# A nanobody against L-rhamnose mutarotase

Target, bacterial L-rhamnose mutarotase: MQKFGQVIRLKPEHYDEYVKAHAEVWPEVLAQIKASHIQNYSIFHHDGLLFAYFEYVGHDFEGDMAAMAADPITQKWWAWMKPMQQPLPEAGEAWWQNMEQVFELN

Starting nanobody: EVQLVESGGGLVQPGGSLRLSCAASGRTSSLFLMGWFRQAPGKGRELVASIIVKNGRTYYPDSVEGRFTISRDNAKRMVYLQMNSLRAEDTAVYYCAAPANPGINPFFSYWGQGTQVTVSS

The predicted pose of the binder on its target:
Amino acid sequence: MQKFGQVIRLKPEHYDEYVKAHAEVWPEVLAQIKASHIQNYSIFHHDGLLFAYFEYVGHDFEGDMAAMAADPITQKWWAWMKPMQQPLPEAGEAWWQNMEQVFELN
Amino acid sequence: EVQLVESGGGLVQPGGSLRLSCAASGRTSSLFLMGWFRQAPGKGRELVASIIVKNGRTYYPDSVEGRFTISRDNAKRMVYLQMNSLRAEDTAVYYCAAPANPGINPFFSYWGQGTQVTVSS
């Protein structure tokens, strides 16, 4: 099992829309996340930053992430979400910045 | 780097068929996912077909499933979109696209220039 922490900026004018959308994430988006072996996925907001946590429990990480990008409904969801977000400079093409894990208790 | 060039667009009647082609050149051995997007006037880009290189698995939205088929010819470095039972709402510029690098959220960063498909009654 791999654990991921990610951070990205949320544009302040989009806060209400972002939160409302994530209260009712499309069932097909949720299904693809599960099909890609992602679990315990949470997004937190503080001071203009979004912090994501999730766990990966699959055995083909590259294939499972490719399946996320290959899914047309997921692409439609990302096309709605990305204009509300601002990637941090160091994130590059990843969009969300991966954070270093510094502690774990199972 | 990868260059993508689409061809095969044109004018077709409703119910007709059209086959789009995408020629890939450059560092094509790094490609792991290929997709066809379309963009109608005043709309955003929509993914209408994708194929995972490693296992050949294909994905389609409900709006085109059963009518569109993506396929790939490794030897010719070609990706195709067979479009059948075309409807007026399929009118759009069609783009071939691919992500540059694998990762958590592969971002489609290679794009062709597009080919116009017009379905006119």
């Amino acid at each position: 099992m791999q654990k991921f922490g990610q951070v990205i900026r949320l544009k302040p004018e989009h806060y209400d829309e972002y939160v409302k959308a994530h209260a009712e994430v499309w069932p097909e988006v949720l299904a693809q996340i599960k099909a890609s072996h992602i679990q315990n996925y949470s997004i937190f907001h503080h001071d203009g930053l979004l912090f994501a946590y999730f766990e990966y429990v699959g055995h083909d990480f590259e294939g499972d992430m490719a399946a996320m990008a290959a899914d047309p409904i997921t692409q439609k969801w990302w096309a709605w979400m990305k204009p509300m977000q601002q990637p941090l400079p160091e994130a590059g093409e990843a969009w969300w910045q991966n954070m270093e894990q510094v502690f774990e208790l199972n | 780097e990868v260059q993508l060039v689409e061809s095969g667009g044109g004018l077709v009647q409703p119910g007709g068929s059209l086959r789009l082609s995408c020629a890939a050149s450059g560092r094509t051995s790094s490609l792991f996912l290929m997709g066809w997007f379309r963009q109608a006037p005043g709309k955003g880009r929509e993914l209408v077909a994708s194929i995972i290189v490693k296992n050949g698995r294909t994905y389609y939205p409900d709006s085109v499933e059963g009518r569109f088929t993506i396929s790939r010819d490794n030897a010719k470095r070609m990706v195709y979109l067979q479009m059948n039972s075309l409807r007026a709402e399929d009118t759009a510029v069609y783009y071939c696209a691919a992500p540059a690098n694998p990762g958590i959220n592969p971002f489609f960063s290679y794009w062709g220039q597009g080919t116009q498909v017009t379905v006119s009654s």

The site includes a helical face with the target's Ala66, Ala67, Ala69 and Ala70, next to acidic Asp60 and Glu62. The binder's CDR3 loop reaches a hydrophobic patch around target Phe54 and Met65, bordered by Trp78, Lys82 and the Glu93 to Trp96 loop. Numbering is sequential along each chain and follows no antibody scheme. All structures and binding effects here are computed, not measured.

## The helical face and CDR3

What do L33R, S50A, Y59K and N101R do together? Predicted binding is greatly reduced, and no reliable pose emerges. The binder's Leu33, Ser50 and Tyr59 originally surround target Ala70. Putting charges against this nonpolar face while removing the serine's hydrogen bond is a plausible cause.

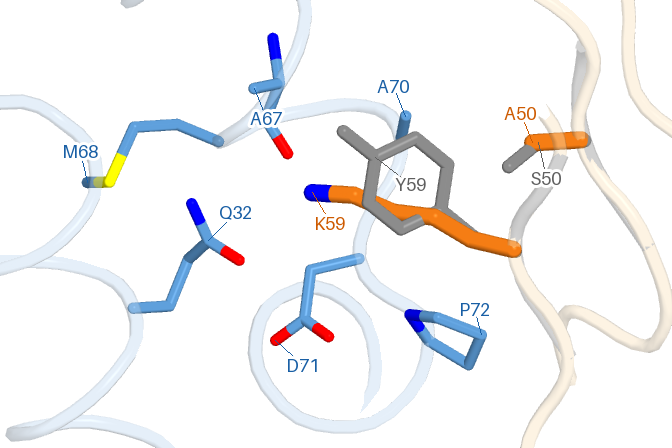
Y59K and S50A overlaid on the earlier pose near target Ala70 and Pro72, with old side chains gray, new ones orange and target residues blue. Dashes in these pictures mark polar contacts in a single prediction; some don't hold up in repeat predictions, and the text doesn't count them.

How does N105V fare alone? The calculation strongly disfavors it. The binder's Asn105 only grazes target Gln6, Trp78, Ala94 and Trp96, while valine rests on Trp78. This position may need a side chain capable of hydrogen bonding.

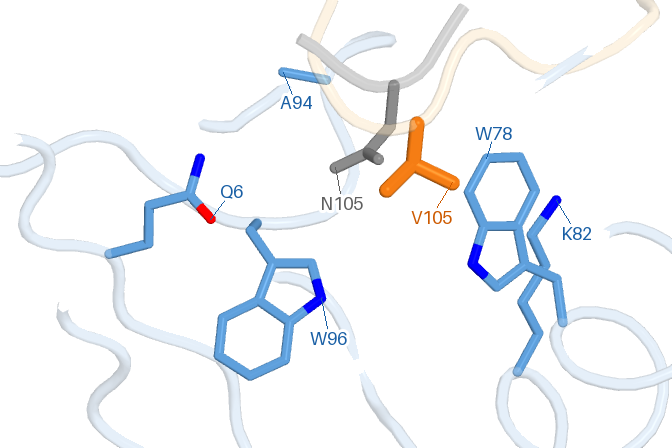
N105V beside target Gln6, Trp78 and Trp96.

What about S29D, I104Y, P106F and S109A? Predicted binding is reduced. The binder's Tyr104 trades target Phe54 for Asn98, and its Phe106 adds target Trp78, while positions 29 and 109 stay peripheral. The aromatic rings may fit the patch less well.

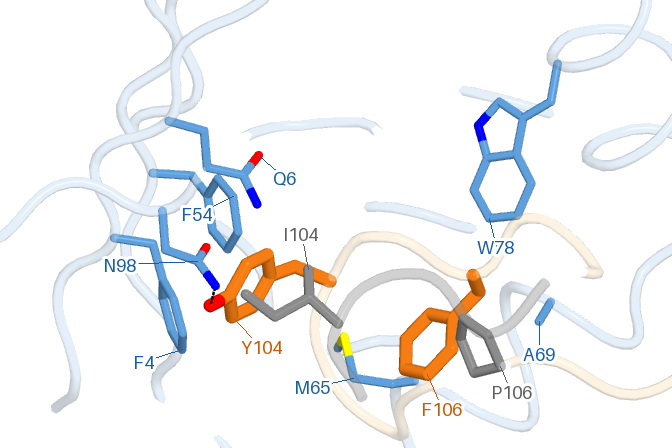
I104Y and P106F near target Phe54, Trp78 and Asn98.

What happens with I52N alone? It is computed to be very unfavorable, leaving the binder's placement uncertain. The original isoleucine lies against target Ala66 and Ala67, whose methyl groups probably offer a polar amide little in return for shedding water.

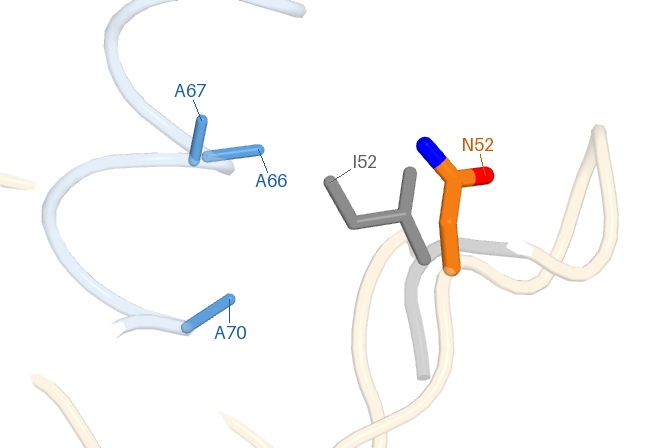
I52N overlaid near target Ala66 and Ala67.

How do S50G, I52V, N105H and F107Y compare? They are strongly disfavored by the calculation. The histidine hydrogen bonds to target Gln6, Tyr41 and Trp96, and the tyrosine to target Gln85. Losses may outweigh these gains: binder position 50 releases target Ala70, position 52 releases Ala67, and position 104 releases Phe4 and Phe61.

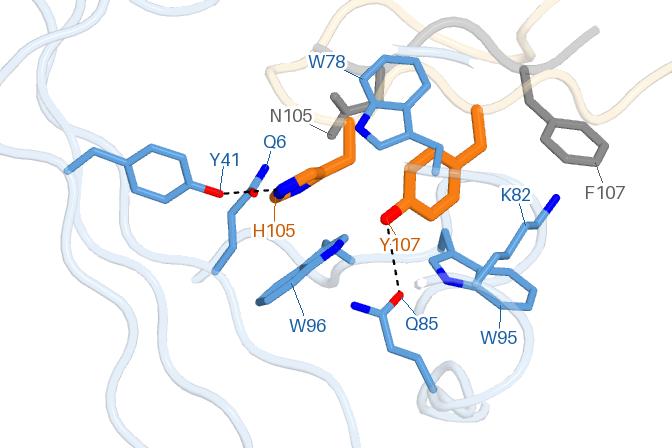
N105H and F107Y among target Gln6, Tyr41, Gln85 and Trp96.

What follows from K54L, A100V and F108H? Predicted binding is sharply reduced, with no dependable pose. Leucine cannot keep the salt bridge from binder Lys54 to target Asp60, and histidine replaces a phenylalanine lying against target Gln75. Either could matter.

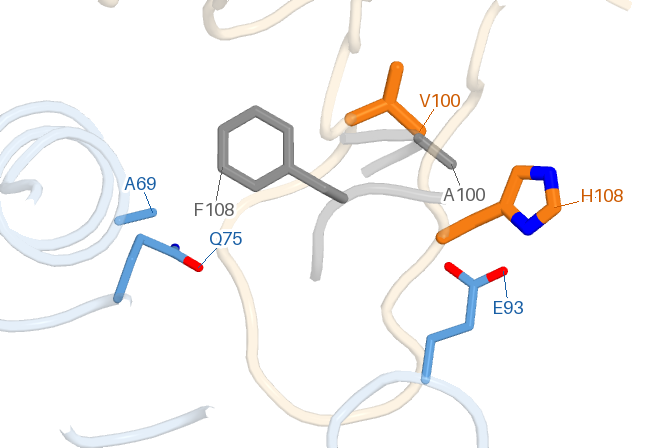
F108H and A100V overlaid near target Gln75 and Glu93.

And L33N, I104M, N105D and P106V? This candidate is computed to be much less favorable, and its pose is unclear. It alters the binder's contacts with both the alanine face and the Phe54 patch of the target, so no single change can be blamed.

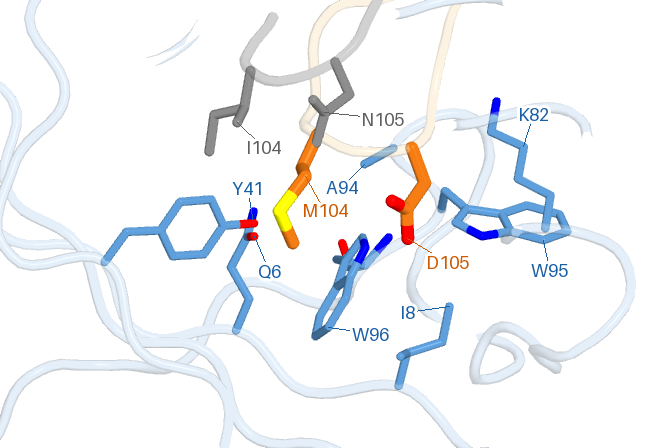
I104M and N105D overlaid near target Gln6, Tyr41 and Trp96.

What is the effect of L33F, G103E, P106L and F107K? The calculation disfavors them. The glutamate and lysine hydrogen bond to the target backbone at Trp95 and Gly92, respectively. However, binder Ser50 loses its bond to target Ala70 and binder Ile104 leaves target Phe4, suggesting a costly shift in position.

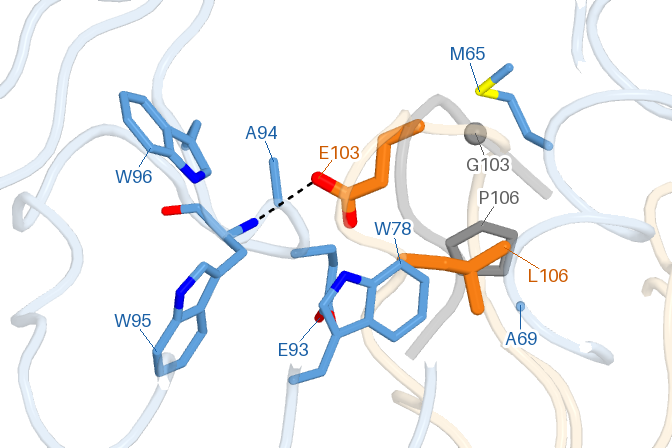
P106L and G103E near target Ala69, Trp78 and Trp95.

How does P106I fare alone? Predicted binding is improved, and this becomes the best design so far. Isoleucine touches the same target residues as proline, Met65 and Ala69, so the contacts do not explain the gain. A closer nonpolar fit or a freer backbone might.

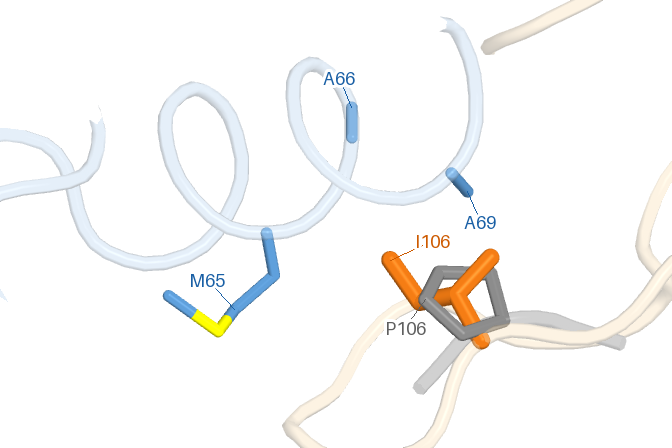
P106I beside target Met65 and Ala69.

## The alanine face and the Phe54 patch

With P106I carried forward, what do L33D, Y59K and I104L do? They greatly reduce predicted binding and yield no settled pose. The binder's Leu33 and Tyr59 both touch target Ala70, where charged replacements would probably be costly to bury.

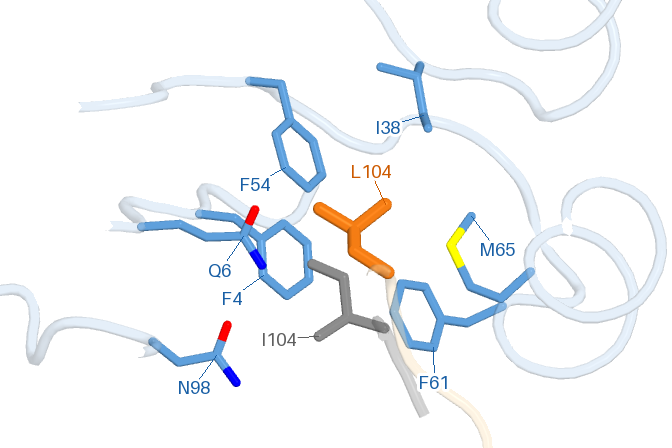
I104L overlaid near target Phe4, Phe54 and Phe61.

What about F32I, L33R, Y59F and I104L? The calculation strongly disfavors this candidate and cannot place it reliably. Arginine replaces a leucine that covers target Ala69 and Ala70, a likely mismatch, although the other changes also alter packing residues.

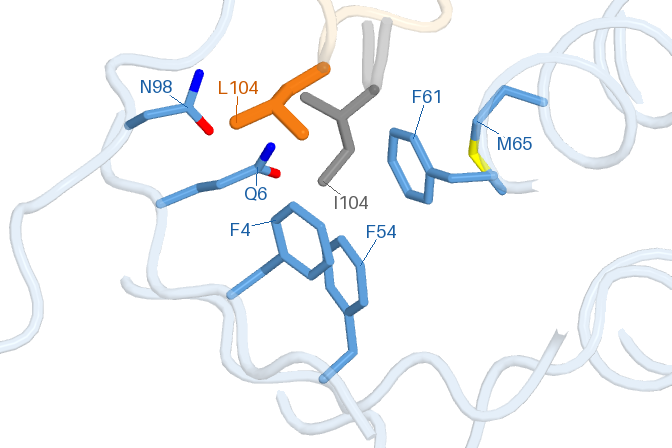
I104L among target Phe4, Phe54 and Phe61.

Do L33F, Y59V and I106H make a difference? Predicted binding is much reduced, and the pose is uncertain. Histidine brings polarity where isoleucine meets target Met65 and Ala69, and valine may be too short to reach target Ala70.

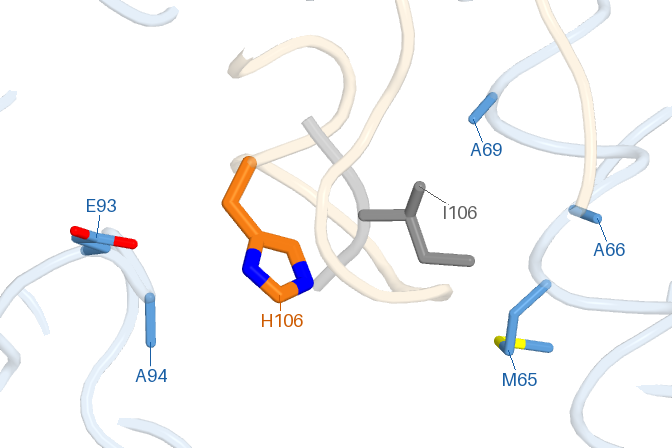
I106H overlaid near target Met65 and Ala69.

How do L33Y, G103M and I104F fare? They are computed to be highly unfavorable, with no trustworthy pose. Each adds bulk, which could crowd the target's alanines and the phenylalanines around binder Ile104.

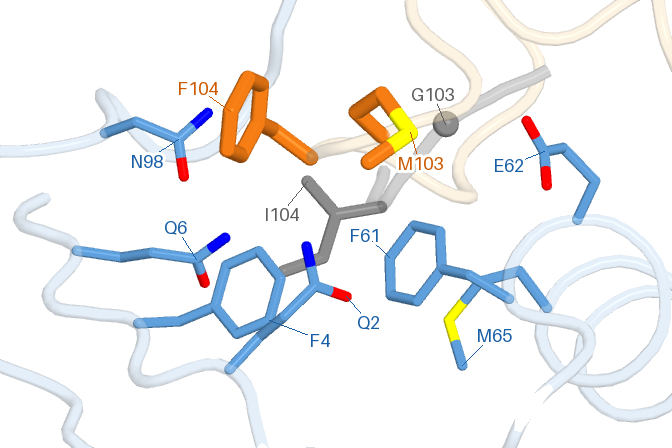
I104F and G103M near target Phe4, Phe61 and Met65.

What comes of L33R, Y59F, G103K and F108I? Predicted binding is steeply reduced, and no clear arrangement is found. Arginine may again be unsuited to the target's alanines, and the binder also gives up the ring that meets target Gln75.

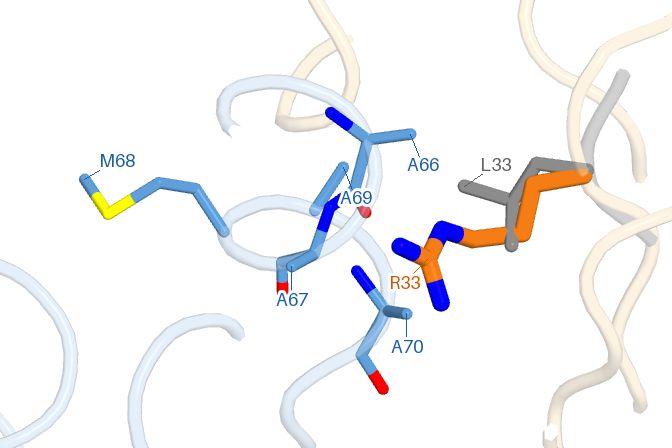
L33R overlaid near target Ala69 and Ala70.

## CDR3 and the tryptophan rim

What do G103K, I104R and N105Y do? Predicted binding is essentially unchanged, so they are not kept. The lysine reaches target Glu93 and Ala94, and the arginine swaps target Phe4 and Phe61 for Ile38, Met65 and Met68. In the best design so far, binder Asn105 hydrogen bonds to target Gln6 and the backbone of Ala94 and Trp96. Tyrosine instead bonds to target Tyr41 and lies against Trp78 and Trp96. Gains and losses appear to cancel.

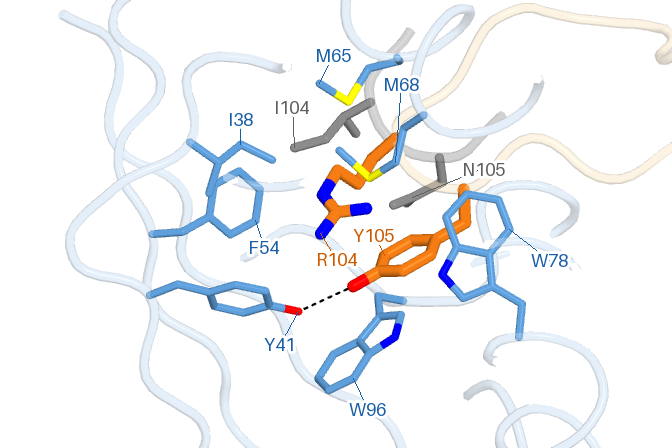
I104R and N105Y among target Tyr41, Phe54, Trp78 and Trp96.

How about A100T, N101E, N105E and F107N? The calculation favors them, and all join P106I in the best design so far. The binder's Glu105 lies against target Trp78, Trp95 and Trp96 and hydrogen bonds to Gln85, Trp96 and, through its own backbone, Lys82. Binder Asn107 also bonds to target Lys82, and binder Glu101 meets target Glu93 and Ala94, though binder Ile106 loses its helix contacts. Glutamate's reach and polar tip seem to suit the rim, but its contribution is not isolated.

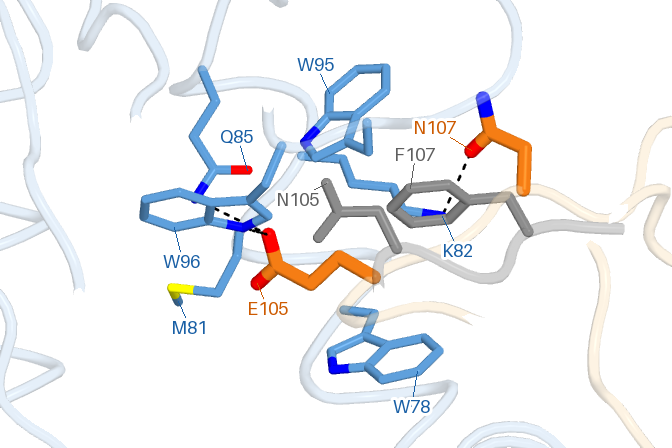
N105E and F107N near target Lys82, Gln85 and Trp96, with the old binder overlaid on the new pose.

What happens with P99A, G103S and I104P? Predicted binding is improved, and these changes are carried forward too. The binder's Pro104 keeps target Phe54 and Met68, exchanges Trp96 for Ile38, Tyr41 and Met65, and accepts a backbone hydrogen bond from Trp78. Its rigid ring may help seat the loop, though Ala99 and Ser103 could shape the loop with little direct contact. Elsewhere, binder Lys54 and Arg57 gain salt bridges to target Glu62 and Asp60, while binder Leu33 leaves target Ala69 and Ala70.

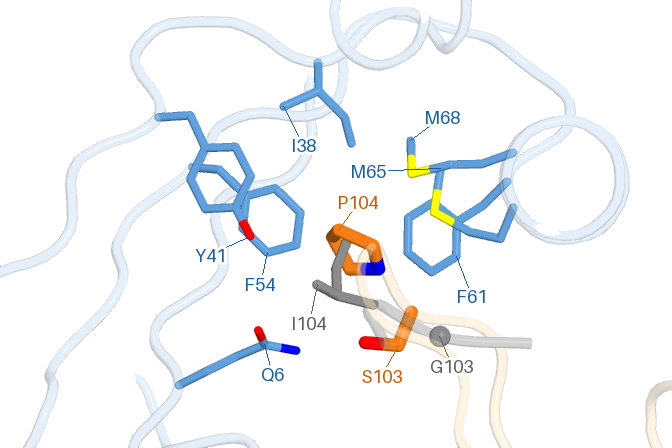
I104P and G103S near target Ile38, Tyr41, Phe54 and Met65.

Where do F32I, Y59W, T100A and I106W lead? They are computed to be very unfavorable. The binder's Trp106 covers more of the helix, but its positions 59 and 100 lose hydrogen bonds to target Gly63 and Glu93. The bond from binder Pro104 to target Trp78 also goes, as does a salt bridge from binder Glu105 to target Lys82. The larger rings may displace these polar contacts.

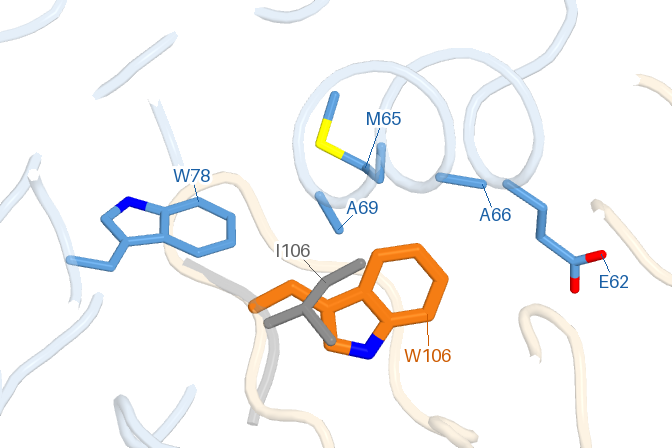
I106W beside target Met65, Ala69 and Trp78.

What do I52E, E105D and N107R do? Predicted binding is greatly reduced. The binder's Glu52 sits near target Glu62, where like charges probably repel. The shorter aspartate keeps target Trp78 and Trp96 but loses Lys82, Gln85 and Trp95. The arginine's new bonds to the target backbone at Gly92 and Ala94 apparently do not compensate.

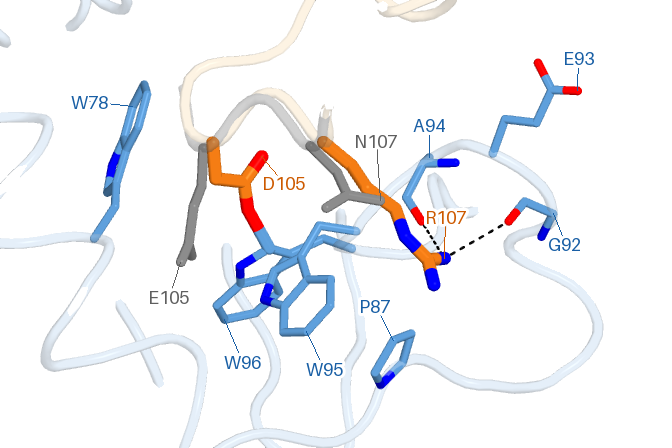
E105D and N107R near target Trp78, Gly92, Ala94 and Trp96.

## The whole interface

The best design overall carries P99A, A100T, N101E, G103S, I104P, N105E, P106I and F107N. Its predicted binding is greatly improved over the start, and its interface is modelled with confidence.

Final sequence: EVQLVESGGGLVQPGGSLRLSCAASGRTSSLFLMGWFRQAPGKGRELVASIIVKNGRTYYPDSVEGRFTISRDNAKRMVYLQMNSLRAEDTAVYYCAAATEPSPEINFSYWGQGTQVTVSS

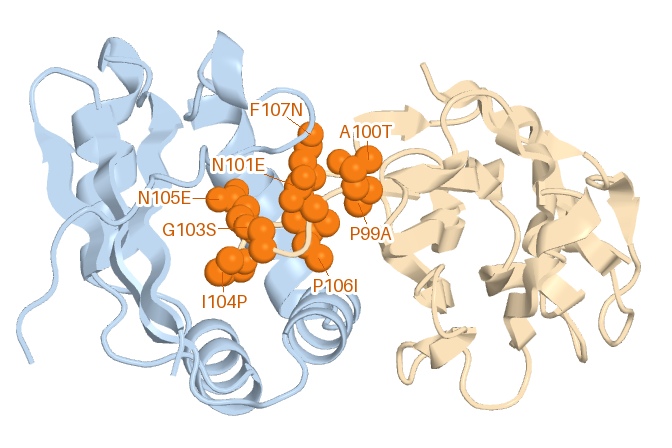
The final complex, with the target pale blue, the binder pale orange and side chains that differ from the start as orange spheres.

What does this target want from a binder? The predictions favor an interface centered on binder positions 104 to 106. These hold a compact proline in the target's Phe54 patch, a glutamate long enough to reach target Lys82 and Gln85 across the tryptophans, and an isoleucine against target Met65 and Trp78. Small polar residues at binder positions 100 and 107 add hydrogen bonds to target Glu93. Of the retained changes, only P106I is tested alone.

Along the helix, the predictions favor keeping the binder's Phe32, Leu33, Ile52 and Tyr59 over the alanines, with its Lys54 and Arg57 facing the acidic edge. Single changes argue against asparagine at binder position 52 and valine at 105. Combined changes argue, less directly, against charge at 33 or 52, aspartate at 105, and aromatic rings at 104 or 106.